# Side-chain swaps in a minibinder against a UspA domain

The target is a UspA domain-containing protein from Acidobacteriota.

Target sequence: MISRVIVGVDFSDASRAALSRASAWAHRLGVPLVVVHVLQPPAPMLPEAQIALPDPAWLQSMEAHAREHLLQWLEPFGEAAVEVKWGSPAEELVGMADKDALLVVAQVGHSRIERLLFGSTAARVVKHAPCDVLVVREGAAS

Starting binder sequence: MTVREMLLMQLEQYGELAEDKLEKLKEAIKEYKKKGSPKTLKDLKNAINDFKYRAFNFKEMAEYVAKALSQ

A model of the two together, with the target as the first chain:
């Protein structure tokens, strides 16, 4: 039995469609909606590069602005839990789910690099999720 | 790929995201000026907020990268 819906949002048009679909499912099922945005760290953590970490204040500012923007996106959909994570979108989304979740992701991203990475996000989520995954096409929100 | 190259690539990605939202904002401005309806006003407000967020991120990443490259 699905006990909650989890949706990944990268603030693209495709993820707005994913959010709309996830909100509709959470409402129909009468379960909580969790909306997640994943921020990519500025640099990979390599032994040679580990000294270049950003100020904690910078990280907190990035998190606060992302949370505020998520809340603005959520305004038309009503009540939802908001989560801002740092890391890889696929890894963070899969890590939040258990077998009783429905994970919702958009099919594609916008730029050539982001389209590859975002498409990679959907593929990795489908491959590794401990639960059912709904992959939303941009036109499907209607 | 070096850390410097990764940071520059990340900065480029942030810039592309901001540019995309700026283009959508320009379109929303044109539609609101043409129609002036409650819907076009809502679309304009959403486009402003989306651009504001991406412009903030781009500015913050640019400042961080400039500092990191100055080492």
């Amino acid at each position: 039995m699905i006990s909650r819906v989890i949706v990944g949002v990268d603030f693209s048009d495709a993820s707005r469609a994913a959010l709309s679909r996830a909100s509709a499912w959470a409402h129909r099922l009468g379960v909580p909606l969790v909306v997640v945005h994943v921020l990519q760290p500025p640099a990979p953590m390599l032994p040679e590069a580990q000294i270049a970490l950003p100020d904690p204040a910078w990280l907190q500012s990035m998190e606060a602005h992302a949370r505020e923007h998520l809340l603005q996106w959520l305004e038309p959909f009503g009540e939802a839990a908001v989560e801002v994570k740092w890391g890889s979108p696929a890894e963070e989304l899969v890590g939040m789910a258990d077998k009783d979740a429905l994970l919702v992701v958009a099919q594609v991203g916008h730029s050539r690099i982001e389209r590859l990475l975002f498409g990679s996000t959907a593929a990795r989520v489908v491959k590794h999720a401990p639960c059912d995954v709904l992959v939303v096409r941009e036109g499907a929100a209607s | 790929m070096t850390v410097r190259e990764m940071l520059l690539m990340q900065l480029e990605q942030y810039g592309e995201l901001a540019e995309d939202k700026l283009e959508k904002l320009k379109e929303a401005i044109k539609e609101y000026k043409k129609k002036g309806s409650p819907k076009t006003l809502k679309d304009l407000k959403n486009a402003i907020n989306d651009f504001k967020y991406r412009a903030f991120n781009f500015k913050e990443m640019a400042e961080y990268v400039a500092k990191a490259l100055s080492q």

All structures and binding outcomes here are computed predictions, with no experimental measurement behind them.

## Trial 1: E to Q at position 16

This swap in the binder's first helix leaves computed binding about the same. Neither side chain keeps a steady contact with the target, which may be why removing the charge matters little. The starting design stays.

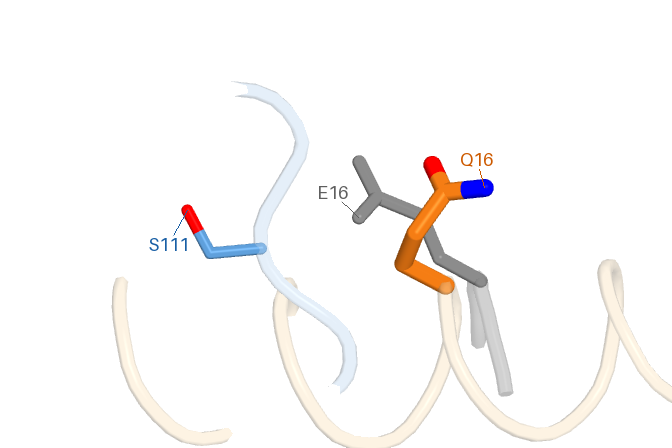
E to Q at position 16 near target S111, with the old side chain gray, the new one orange and the target blue. Dashes in these pictures mark polar contacts in a single prediction; the text goes by what most predictions agree on, which may be fewer bonds.

## Trial 2: E to T at position 16, K to V at 24, E to R at 60, Y to L at 64

The calculation finds little difference, so the starting design stays. On the second helix, binder R60 trades a side-chain hydrogen bond to target W58 for one to S61, while L64 keeps tyrosine's packing without its hydrogen bond. On the first, V24 loses the salt bridge to target D13 and T16 makes no steady contact. Gains and losses may cancel.

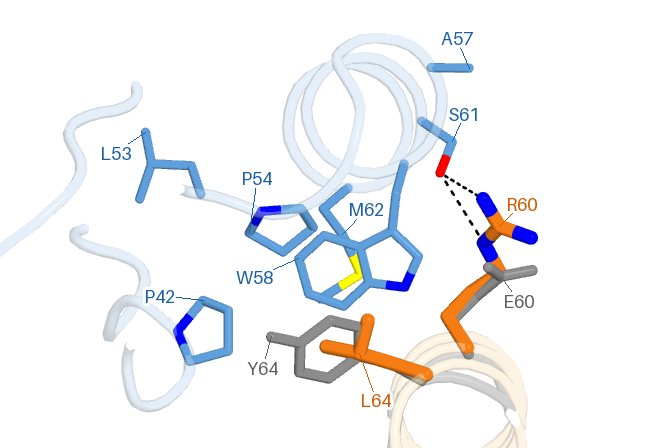
Y to L at position 64 and E to R at 60, with target P42, P54, W58 and S61.

## Trial 3: Y to K at position 14, Y to L at 64

Computed binding goes up, making this the best design so far. Binder Y14 only grazes target Q40 and M62, and K14 has no steady partner. Binder L64 gives up a hydrogen bond to the backbone of target A52 but still rests on P42, P54 and W58, a nonpolar patch suited to leucine. The contacts do not clearly explain the gain, and neither swap is isolated.

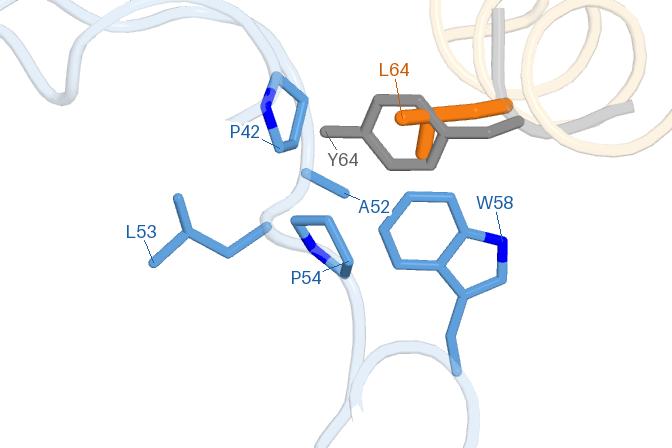
Y to L at position 64, beside target P42, A52, P54 and W58.

## Trial 4: Q to V at position 10, N to Q at 49, D to L at 50, F to E at 56

This set is strongly disfavored by the calculation, which cannot place the binder reliably. In the best design so far, Q10 hydrogen-bonds to the target backbone at P41 and A43, and D50 pairs with target R16 and hydrogen-bonds to H69 and W73. Valine and leucine side chains can do none of this, a plausible cause, though the other swaps may contribute.

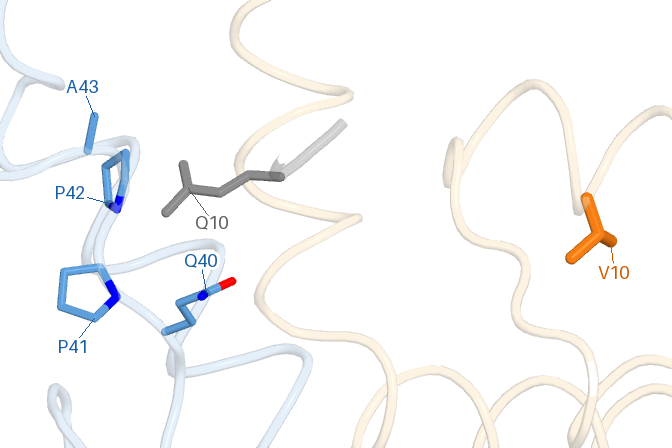
Q to V at position 10, overlaid on the earlier pose beside target Q40, P41, P42 and A43.

## Trial 5: L to N at position 17, F to H at 56

The variant is predicted to bind much more weakly. Binder N17 gains a hydrogen bond to target H110 but loses I113, and binder H56 gains one to target H65 but loses M62. Polar groups must shed water to enter an interface, so the new bonds may not repay the lost nonpolar contact.

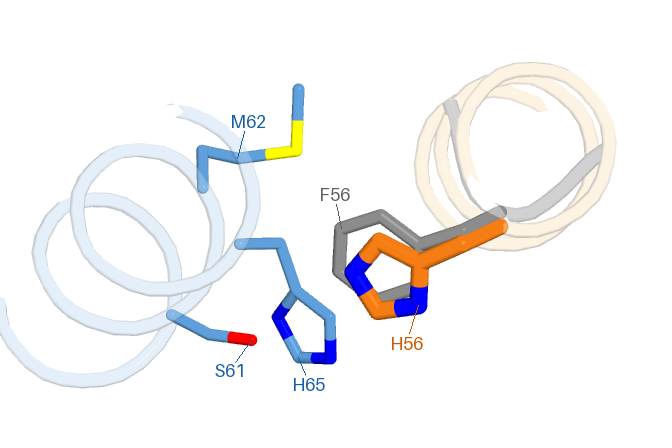
F to H at position 56, with target S61, M62 and H65.

## Trial 6: V to I at position 3, K to A at 21, E to Q at 23, F to Q at 56

Computed binding goes down. Binder I3 shifts from target A43 to A49 while keeping I51, and binder Q23 stays off the interface. Likelier costs are the lost links from binder position 21 to the target F11 backbone, from position 56 to target M62, and from the unchanged D50 to target R16.

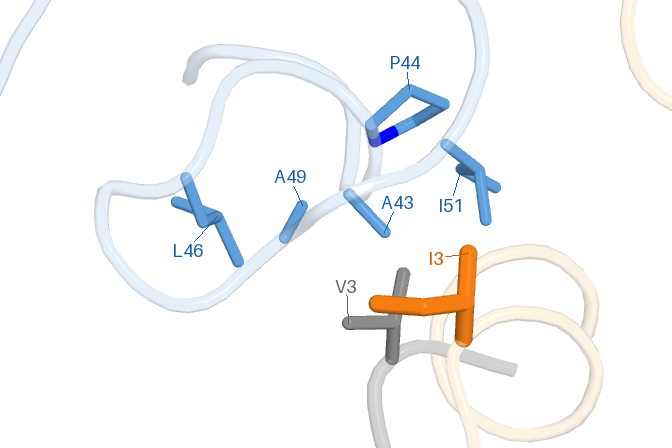
V to I at position 3, near target A43, A49 and I51.

## Trial 7: V to P at position 3, K to Y at 21, Y to G at 53, L to V at 64

The result is far inferior by the score, with no dependable bound structure. Glycine removes the ring that binder Y53 lays against target F11, H65, A66 and H69. Glycine and proline can also destabilize helices, so both packing and fold may suffer.

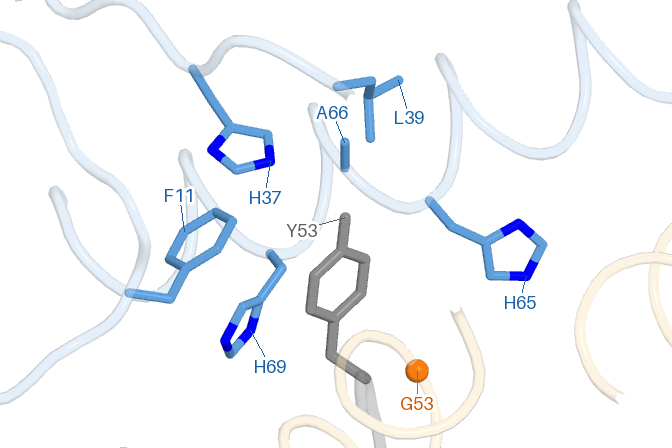
Y to G at position 53, overlaid on the earlier pose with target F11, H65, A66 and H69.

## Trial 8: E to L at position 16

Computed binding falls sharply, and the binder's placement becomes uncertain. Binder E16 only brushes target R112 and I113, so its contacts do not explain the drop. Glutamine is tolerated here in the starting design, which argues against loss of charge as the whole cause.

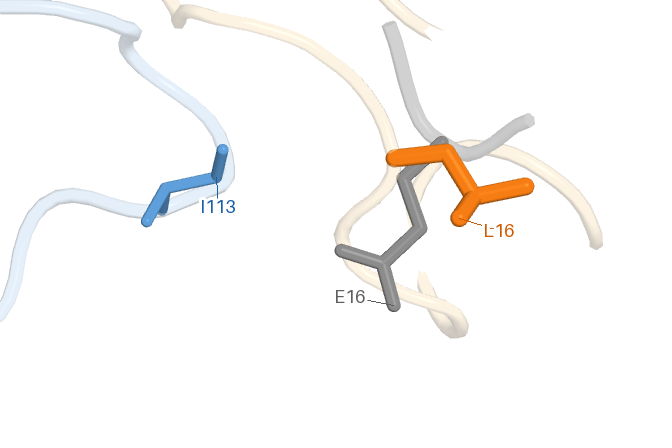
E to L at position 16, overlaid on the earlier pose near target I113.

## Trial 9: N to L at position 49, F to Y at 56, E to F at 60, L to F at 64

The calculation heavily disfavors these second-helix swaps. Binder F60 and F64 spread over more of the target around W58, and binder L49 still meets target Q72, while binder Y56 loses target M62. The contacts offer no clear cause, but wider nonpolar coverage evidently does not guarantee a better prediction.

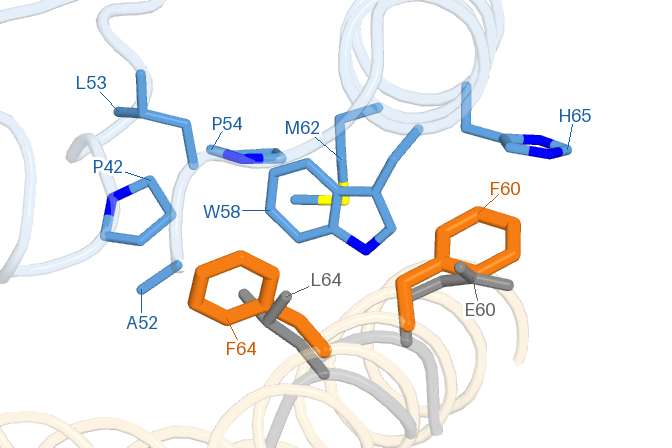
L to F at position 64 and E to F at 60, with target P42, P54, W58, M62 and H65.

## Trial 10: M to S at position 6, L to Y at 7, E to G at 16, L to S at 64

Much weaker binding is predicted. Binder Y7 gains a hydrogen bond to the target A43 backbone, but nearby binder Q10 loses its bonds to that loop, perhaps displaced by the larger ring. Binder S64 loses the nonpolar patch, while positions 6 and 16 remain marginal contacts.

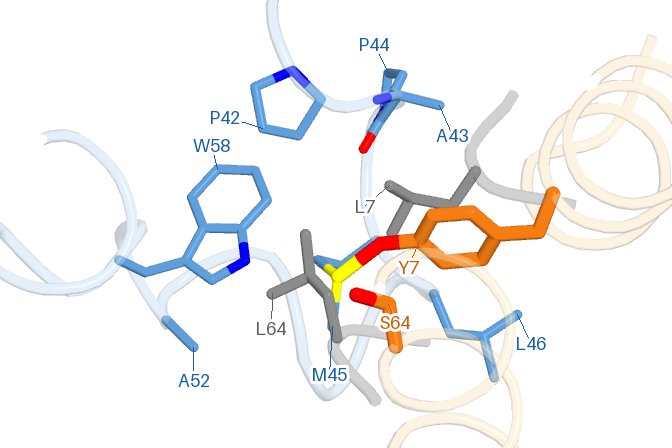
L to Y at position 7 and L to S at 64, with target P42, A43, P44, M45 and W58.

## Trial 11: L to S at position 64

Alone, this swap is inferior by the score. Small, polar serine does not hold leucine's contacts with target P42, P54 and W58, and binder E60 also stops packing against W58. This suggests that position 64 needs enough nonpolar bulk to cover the patch.

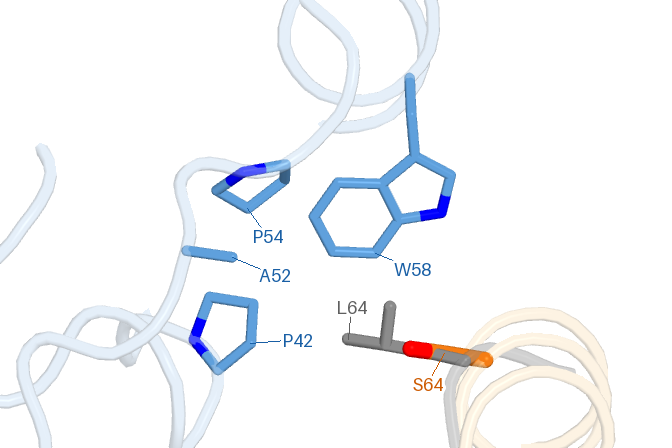
L to S at position 64, beside target P42, P54 and W58.

## Trial 12: M to Y at position 61

This second-helix variant is predicted to bind more tightly and becomes the best design so far. Binder M61 has no steady contact, whereas Y61 lies against target P42 and W58 and hydrogen-bonds to the Q40 backbone. Tyrosine probably suits the site by offering both a ring for packing and a hydroxyl for the backbone.

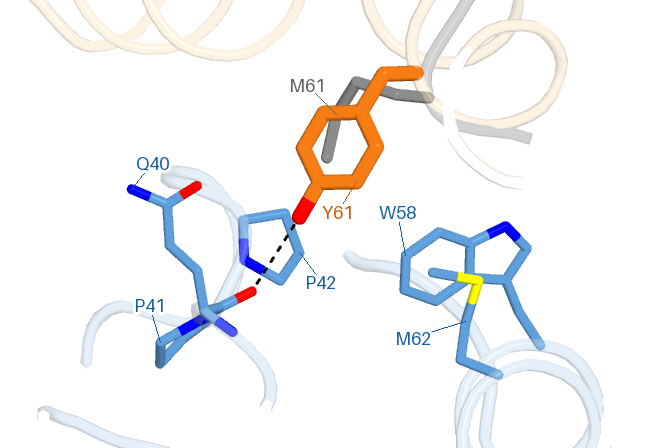
M to Y at position 61, with target Q40, P42 and W58.

## Trial 13: K to Y at position 14, F to L at 58, Y to M at 61, L to Y at 64

Computed binding drops steeply. The variant amounts to the starting design with leucine at 58, a position without steady target contact. Binder positions 61 and 64 both lose target W58, and the bond to the target Q40 backbone disappears. Undoing the earlier gains probably matters, though L58 could also affect the binder's fold.

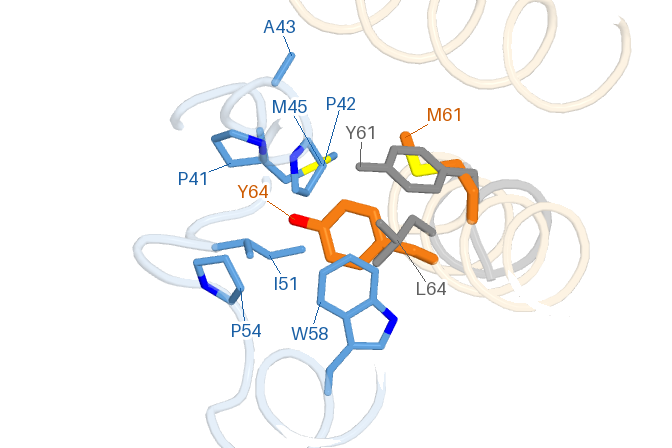
L to Y at position 64 and Y to M at 61, near target P42, P54 and W58.

## Trial 14: D to Y at position 20

The prediction is essentially unchanged, and this first-helix swap is not kept. Unlike aspartate, binder Y20 touches and hydrogen-bonds to target D13, but binder K24 loses its salt bridge to that residue. One interaction seems to replace another.

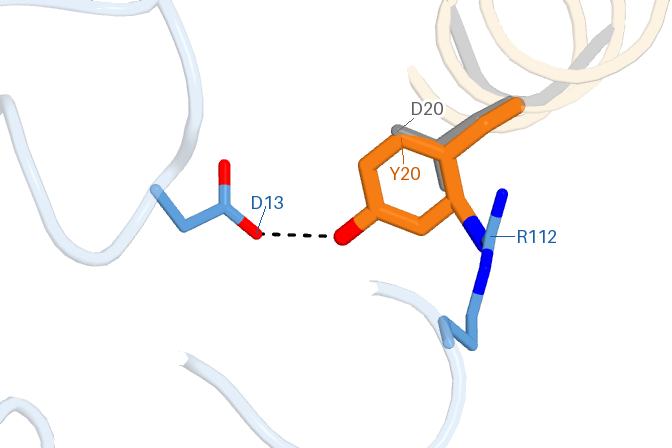
D to Y at position 20, with target D13 and R112.

## Trial 15: V to M at position 3, Q to I at 10, Y to I at 53, R to T at 54

These swaps are strongly disfavored, and the calculation yields no trustworthy complex. They remove the hydrogen-bonding amide of binder Q10, the ring of Y53 and the long R54 side chain that reaches the target D10 backbone. Any of these could matter, as could the longer M3 near target A43.

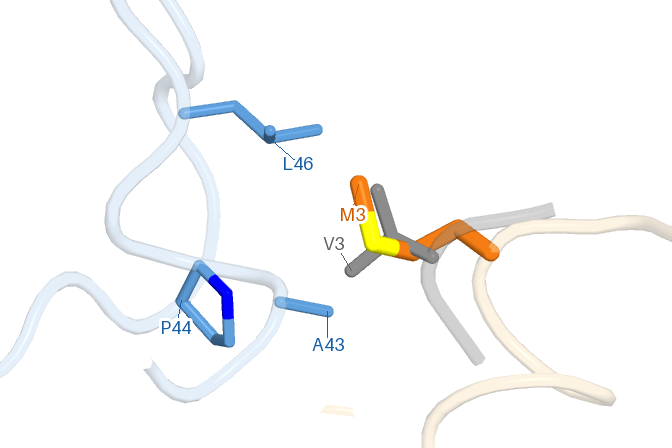
V to M at position 3, overlaid on the earlier pose near target A43, P44 and L46.

## Trial 16: K to R at position 59

Computed binding holds level, and the swap is set aside. Both side chains are positive and neither steadily contacts the target from this second-helix site, consistent with a neutral result.

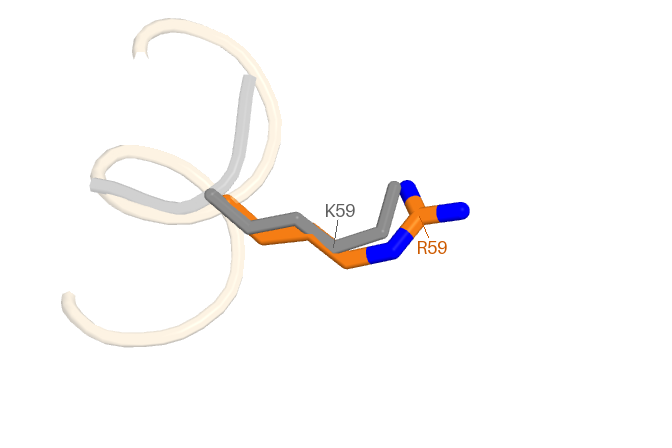
K to R at position 59, with no target residue close enough to draw.

## Trial 17: Q to V at position 13, L to A at 17, K to M at 21, L to V at 64

By the score, this variant is far inferior. Binder V13 gains contact with target I113 and E114, and binder V64 retains target P42 and W58. However, binder A17 scarcely reaches target H110, and binder M21 loses the bond to the target F11 backbone. These first-helix losses may outweigh the new packing.

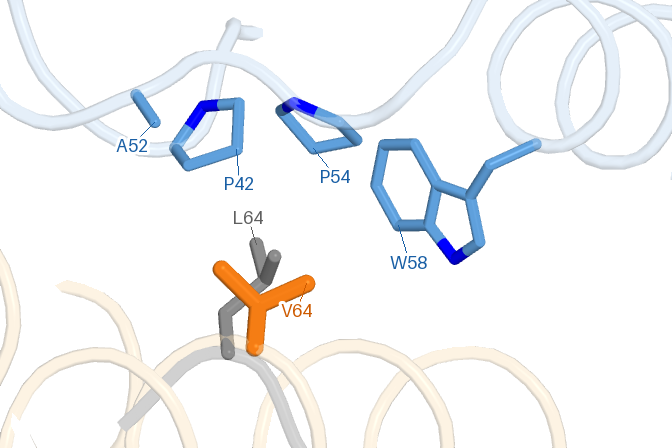
L to V at position 64, beside target P42, P54 and W58.

## Trial 18: M to Q at position 6, D to Y at 20, N to E at 57, E to M at 60

The combination is favored by the calculation and is kept. Binder M60 sets a nonpolar side chain against target W58 and M62, and its backbone takes over the hydrogen bond to W58. Binder Y20 bonds to target D13 and leans on R112, while binder K21 replaces K24 in the salt bridge to D13. Binder Q6 and E57 only skim the target. No swap can be credited separately, and Y20 alone is neutral in trial 14.

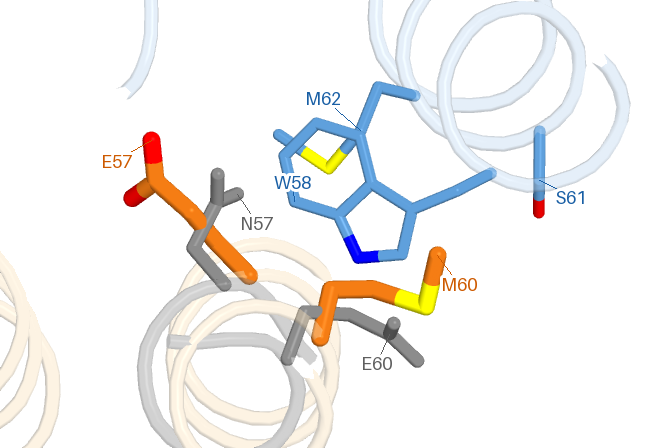
E to M at position 60 and N to E at 57, with target W58, S61 and M62.

## What this target wants from a binder

The best design overall comes from trial 18 and is predicted to bind far more tightly than the start. It carries Q6, K14, Y20, E57, M60, Y61 and L64, accumulated in trials 3, 12 and 18.

Final binder sequence: MTVREQLLMQLEQKGELAEYKLEKLKEAIKEYKKKGSPKTLKDLKNAINDFKYRAFEFKMYAELVAKALSQ

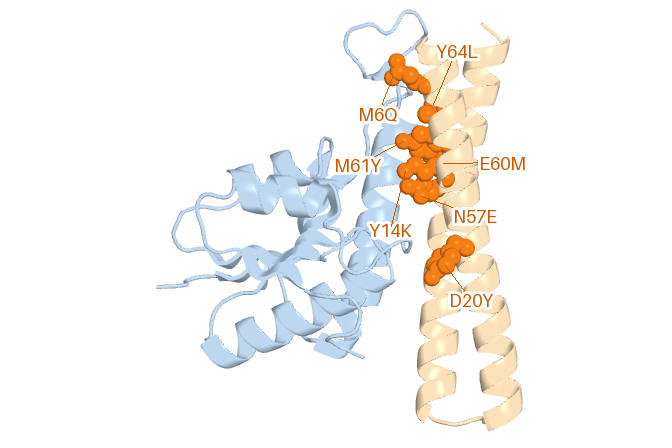
The final complex, with the target pale blue, the binder pale orange and side chains that differ from the start as orange spheres.

The predictions favor covering target P42, P54, W58 and M62 with the binder's second helix. Single swaps support tyrosine at 61, for packing plus a hydrogen bond, and leucine over serine at 64. Methionine at 60 and phenylalanine at 56 extend this surface, though their evidence comes from combined swaps.

Combined swaps also suggest keeping binder Y53 against target F11, H65 and H69, and binder L17 against target H110. The favored designs retain specific polar partners: binder Q10 for the target backbone at P41 and A43, D50 for target R16, H69 and W73, and K21 and R54 for the target stretch from D10 to D13.

The calculations disfavor serine at 64, leucine at 16, and sets of swaps that strip those polar partners, remove the ring at 53 or introduce aromatic rings at both 60 and 64. Added contacts often fail to improve predicted binding when established ones are lost along the way.